The target is a calcium-binding protein from Cupriavidus, possibly one domain of it.

Target sequence: MAKRRIDSKREQRISMEIVVDAYTEEECAMAWYCHLEETLSFPFEARVRQTLAASPLRVSEQVCVTGLAHDQLCRFAIFVRAQHNQRDLVVPLAQLVPLRANQSTRLAVSDWHYWCDQGYSF

Starting minibinder: DIMKEDIRRMFENAKKGGPAILSVEDKDFEKAKKYIKEVAKDFPKAKKFKVFDLETNKLEEII

Backbone model:
């Protein structure tokens, strides 16, 4: 059972800047995809913060995030391309914490974490 | 085989919930389906495991 903490500033940023004018699940997914595509600076290093069914990665492993995955896949959740041990994986952004990314990338990923952690969905 | 090990880890991770989706290149699509079916025998309570083909954008539910 997850405890929800409302962050009013994030709620306002998400509703007013990211998913603004998105009224369907498909529109919401595309809005997040477009926001992240415009905002994330690739490549960036990241650490795994949690295990997820859509990924074989373990907590504390490090990857190099090289781009967003195809938009068709991102209709279900935001996936990224990541290099781990010299092989390419496609894994959920939700499990990754940027290590040395610029401020815009860190904020955008943090907002995505908030969205996922609150149990919002597409 | 690394892919089979990845699939087993993903089945273990799926016990906590959430959909399992493995993304592979087209050349590995049939192999991934075969391994998912093989490994699924060890996880009789598993619900959904999907494969996404990175080249055709086909999403197929295997179990």

Nothing here is measured in a lab: every structure is computed, and each outcome reflects how a prediction model rates the interface.

## Design 1: A20L

Ala20, in a binder loop, rests against the target's Ala53. What does the larger leucine of A20L do?

Prediction: The design scores below the start. Leu20 keeps that contact and binder Ile21 reaches target Phe76, but binder Asn13 loses its packing and backbone hydrogen bond with target Leu52. Leucine may shift the loop.

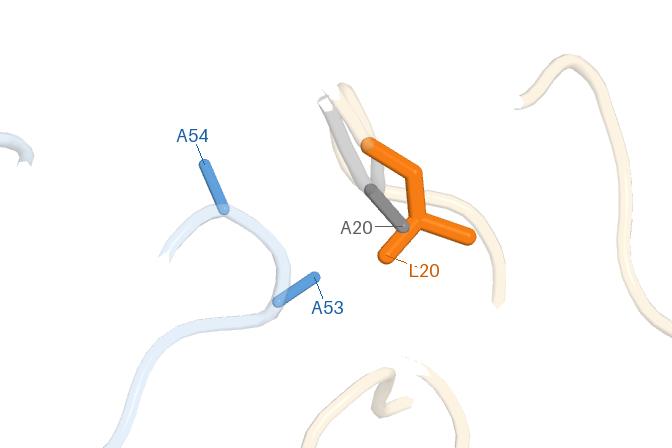
A20L beside Ala53 and Ala54, with the old side chain gray, the new one orange and target residues blue. Dashes in these pictures mark polar contacts in a single prediction; the text goes by what most predictions agree on, which may be fewer bonds.

## Design 2: A20I

How does isoleucine fare in place of the same alanine, next to target Ala53?

Prediction: A20I is expected to reduce affinity sharply. Ile20 only grazes Ala53, and binder Asn13 again leaves target Leu52, although two salt bridges form elsewhere. Branching so near the backbone may suit this loop poorly.

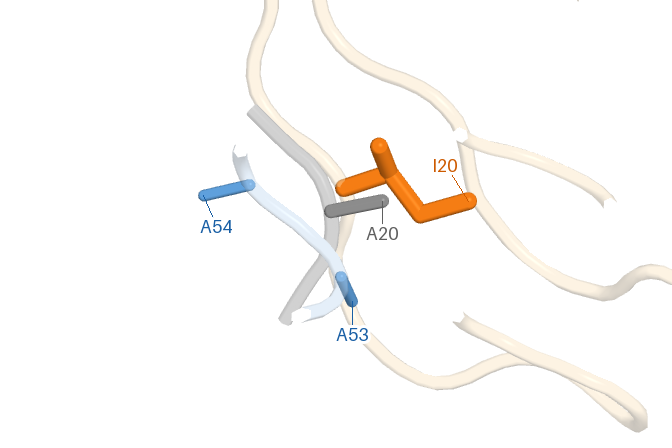
A20I with target Ala53 and Ala54.

## Design 3: F52I

Phe52, on the binder's second strand, lies against Leu73 in a target helix. What if F52I replaces the ring with an aliphatic chain?

Prediction: Modelled binding weakens. Ile52 still touches Leu73, so the contacts offer no explanation, though a ring may cover this surface better.

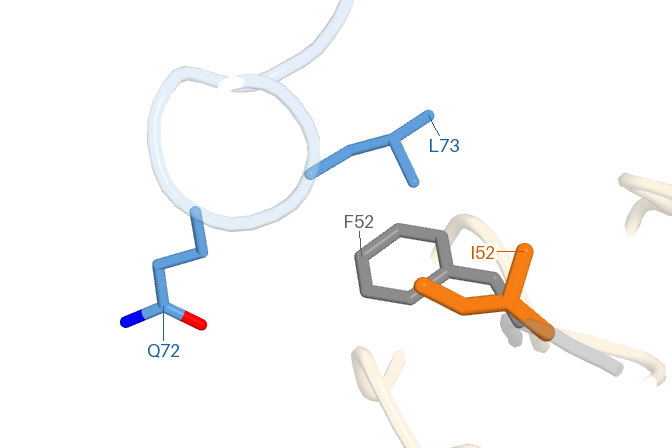
F52I with target Gln72 and Leu73.

## Design 4: M10H

Met10, in the binder's first helix, sits on the target loop at Ala54, Ser55 and Pro56. What follows from a polar ring here?

Prediction: M10H comes out about level, and the start remains the running best. His10 keeps the packing and hydrogen-bonds to the backbone of target Ala53 and Ser55, while binder Asn13 loses target Leu52. Gains and losses may cancel.

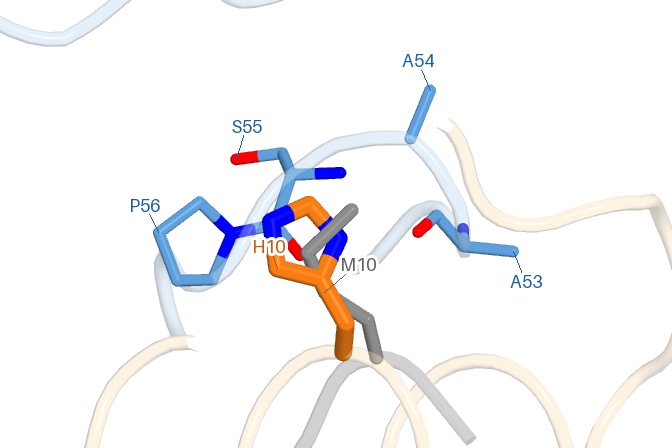
M10H with target residues Ala53 through Pro56.

## Design 5: N13G

Binder loop residue Asn13 touches target Thr51 and Leu52 and hydrogen-bonds to the backbone of Leu52 and Ser55. How does removing its side chain affect the design?

Prediction: N13G falls far behind. Gly13 merely brushes Thr51, suggesting that the asparagine helps fasten the binder to this target loop.

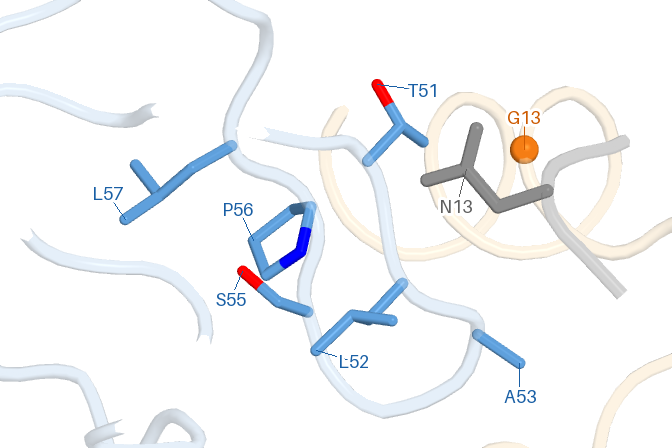
N13G beside the target loop, including Thr51, Leu52 and Ser55.

## Design 6: M10H+N13D+F52V+L59A

Binder Met10 and Asn13 meet the target loop, while Phe52 and Leu59 cover target Leu73 and Phe76. What happens when both regions change?

Prediction: The design scores far below the start, and the model cannot place it reliably. Smaller hydrophobic residues and a charge near backbone carbonyls could both hurt, but their effects cannot be separated.

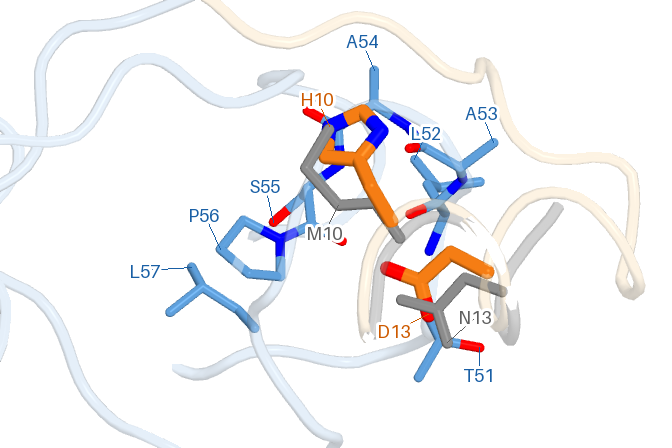
M10H and N13D laid onto the earlier pose, near target Leu52, Ala54, Ser55 and Pro56.

## Design 7: R9Y

Arg9, in the binder's first helix, touches target Pro56 and lies near the like charges of Arg58 and Arg87. What does a neutral tyrosine do?

Prediction: R9Y is predicted to weaken binding. Tyr9 packs against Pro56 and Arg58, and some contacts form elsewhere, but binder Ile2 leaves target Arg87 and binder Asn13 leaves target Leu52. Any relief from repulsion seems outweighed.

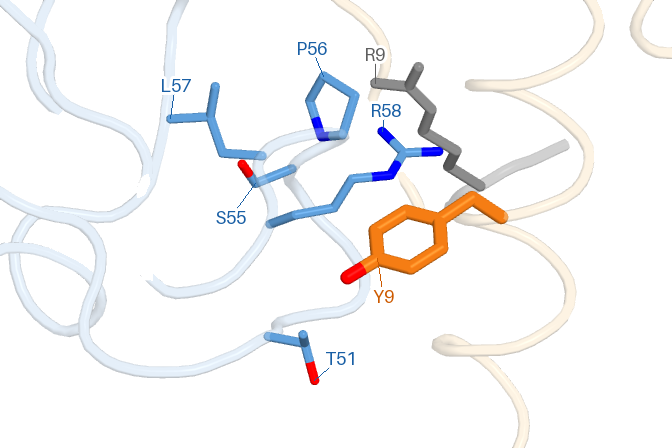
R9Y with target residues including Pro56 and Arg58.

## Design 8: D6N+R9K+M10L+A20E

Binder Asp6, Arg9 and Met10 all touch target Pro56, Asp6 forms a salt bridge with target Arg87, and Ala20 meets target Ala53. How do these four substitutions combine?

Prediction: Expected affinity drops steeply, and no dependable pose emerges. Asparagine cannot make the salt bridge, which is one possible cause among several.

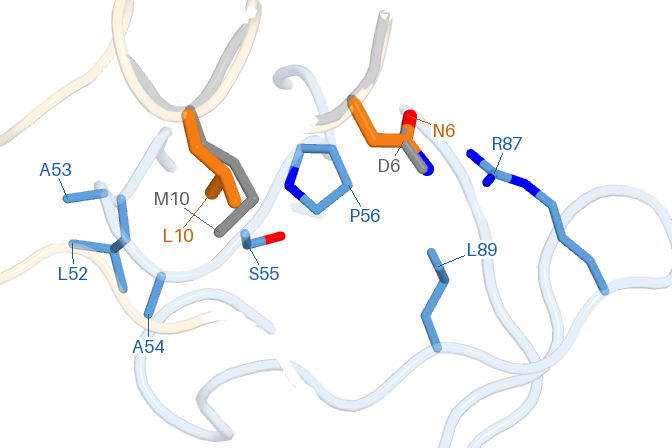
M10L and D6N laid onto the earlier pose, near target Ala54, Pro56 and Arg87.

## Design 9: I2K+D6E+A20I+F29Y

Binder Ile2 and Asp6 contact target Arg87, Ala20 touches target Ala53, and Phe29, in the second helix, has no lasting target contact. Where does this combination land?

Prediction: It lands far behind, with its placement uncertain. A20I is already costly alone, and Lys2 might also repel Arg87.

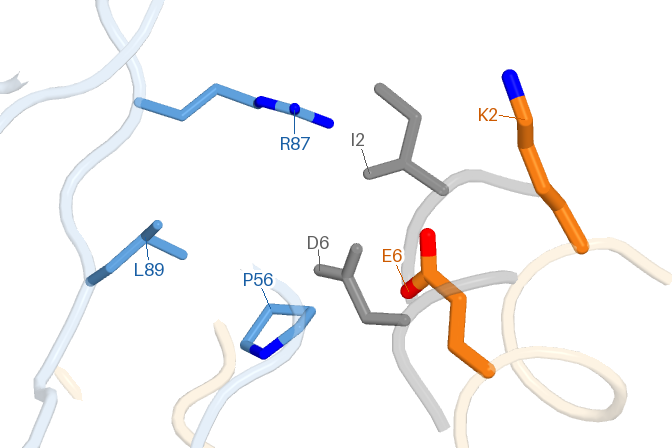
D6E and I2K with target Pro56, Arg87 and Leu89.

## Design 10: R9E+M10L+P19I+A20I

Binder Arg9 and Met10 lie on target Pro56, Ala20 meets target Ala53, and Pro19 skims target Ala53 and Ala54. What comes of a charge reversal plus three hydrophobic substitutions?

Prediction: The design scores far lower and lacks a trustworthy pose. With A20I present again, the result says little about the other three.

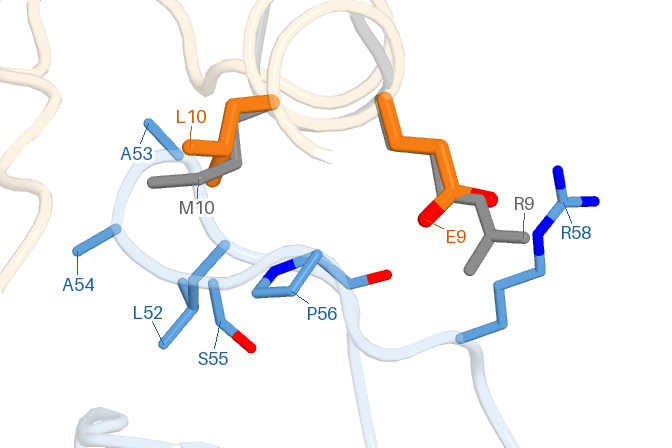
M10L and R9E laid onto the earlier pose, near target Ala54, Pro56 and Arg58.

## Design 11: I2Q+D6I+N13P+L59E

Binder Ile2 and Asp6 engage target Arg87, Asn13 bonds to the target loop, and Leu59, on the third strand, covers target Phe76. What if all four change character?

Prediction: Modelled binding is much weaker, with no settled arrangement. The substitutions remove an acid and a hydrogen-bond donor and put charge where a hydrophobic contact stood, and any could contribute.

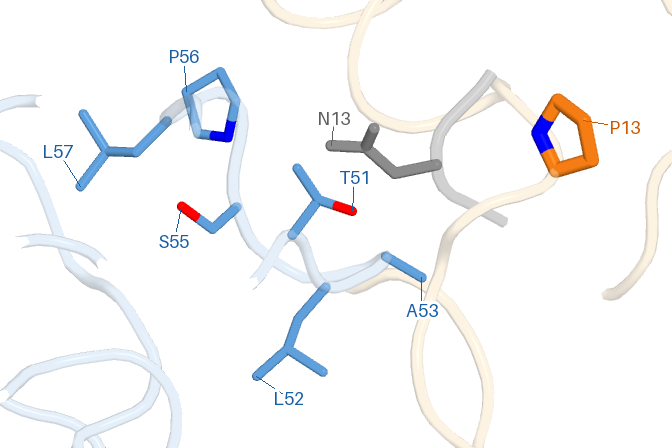
N13P laid onto the earlier pose, near target Thr51, Leu52 and Ser55.

## Design 12: P19I

Pro19, in the binder loop, only skims target Ala53 and Ala54. What does isoleucine do here on its own?

Prediction: P19I is expected to enhance affinity and becomes the running best. Its contacts remain faint and do not explain the gain. Replacing proline frees a backbone NH and relaxes the loop, which may help.

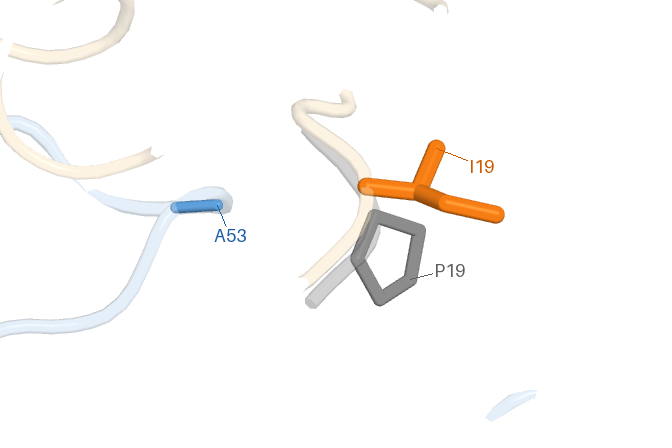
P19I with target Ala53.

## Design 13: A14V+L54M

In separate binder loops, Ala14 grazes target Ala53 and Leu54 touches target Val90. How do larger side chains fare?

Prediction: The pair scores below the running best, so P19I alone carries forward. Val14 now packs against Ala53, and Met54 spans target Asp88, Leu89 and Val90. These added contacts leave the decline unexplained.

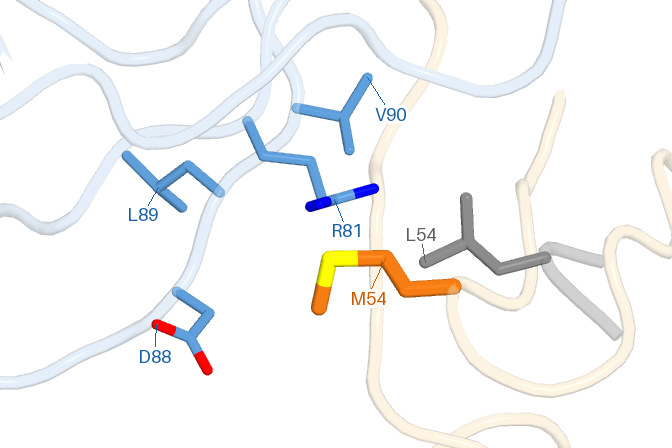
L54M with target Arg81, Asp88, Leu89 and Val90.

## Design 14: K16A+S23I

Binder loop residue Lys16 hydrogen-bonds to target Thr51, and Ser23, on the first strand, touches target Val90. What happens when both become nonpolar?

Prediction: The design comes out ahead, and both substitutions join the running best. Ala16 has no stable contact, while Ile23 reaches target Leu73, Phe79 and Val90. Filling that hydrophobic patch is a plausible reason, though neither substitution is tested alone.

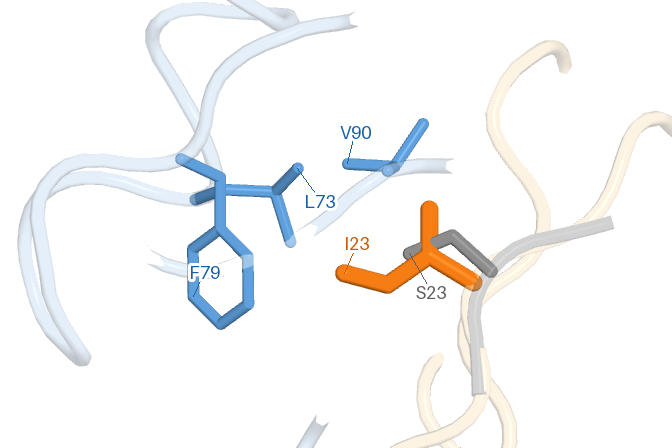
S23I with target Leu73, Phe79 and Val90.

## Design 15: I2F+K15D+A20R+N57F

In the running best, binder Ile2 touches target Arg87, Ala20 meets Ala53, and third-strand Asn57 meets Gln72, while loop residue Lys15 has no steady partner. What do two rings and two charge changes bring?

Prediction: Together they are predicted to strengthen binding, and all four are kept. Phe2 covers target Asn85 and Arg87, and Phe57 covers target His70 and Gln72. Arg20 retains Ala53, and Asp15 stays free. Binder Ala16 settles onto target Thr51 through Ala53, while Asn13 loses two bonds to the target backbone. Broader packing may account for the gain, but no single substitution can be credited.

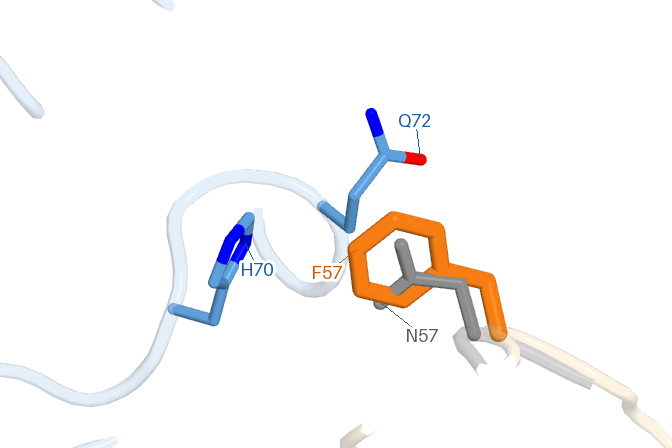
N57F with target His70 and Gln72.

## Design 16: G18M+I23Y

Binder loop residue Gly18 brushes target Ala53, and Ile23 sits on target Leu73, Phe79 and Val90. What does more bulk at both sites do?

Prediction: The design scores far below the running best and is dropped. Met18 packs against Ala53 and Tyr23 keeps all three partners, but binder Ala16 loses its target contacts. The loop may need glycine's flexibility, or tyrosine may crowd the patch.

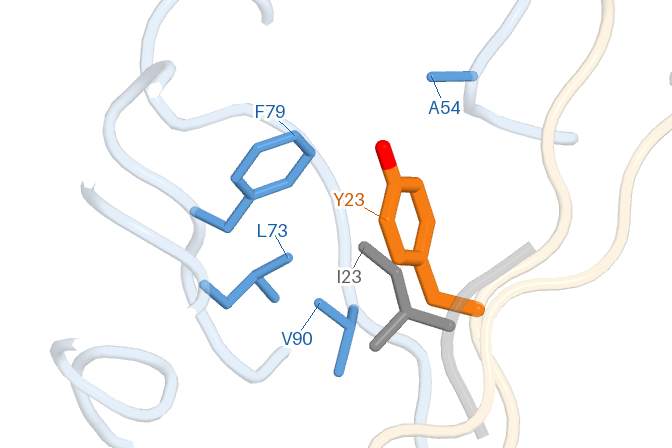
I23Y with target Ala54, Leu73, Phe79 and Val90.

## What the target favors

Design 15 is the overall best, with a confidently modelled interface that scores far above the start. It carries I2F+K15D+K16A+P19I+A20R+S23I+N57F.

Final sequence: DFMKEDIRRMFENADAGGIRILIVEDKDFEKAKKYIKEVAKDFPKAKKFKVFDLETFKLEEII

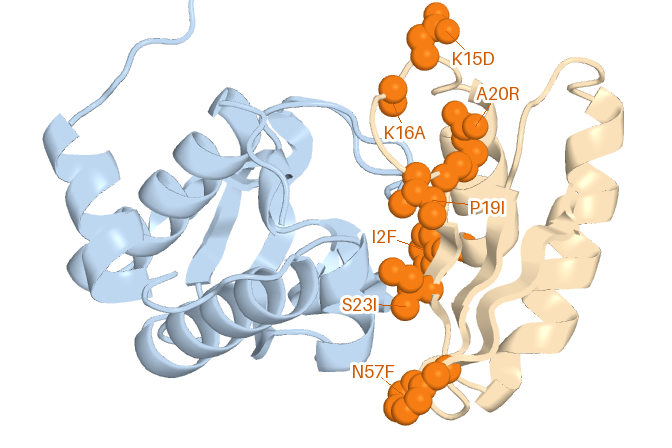
The final complex, with the target pale blue, the binder pale orange and side chains changed from the start as orange spheres.

Along the target loop from Thr51 to Arg58, the predictions favor asparagine at binder position 13, methionine or histidine at 10, and isoleucine over proline at 19. In the final model, binder Gly17 and Ile19 form backbone hydrogen bonds with target Ala53 and Ala54.

On the patch of target Leu73, Phe76, Phe79 and Val90, they favor hydrophobic cover from binder Ile21, Ile23, Phe52 and Leu59. At the edges, binder Phe2 and Phe57 lie against polar side chains, though their support comes only from a combined design. Binder Asp6, Arg9 and Glu12 pair with target Arg87, Glu61 and Arg58, respectively.

The predictions disfavor glycine at binder position 13, tyrosine at 9, isoleucine at 52, and leucine or isoleucine at 20, where arginine's acceptance suggests that shape matters more than size. They also disfavor the pairs A14V+L54M and G18M+I23Y, so added bulk does not by itself improve predicted binding.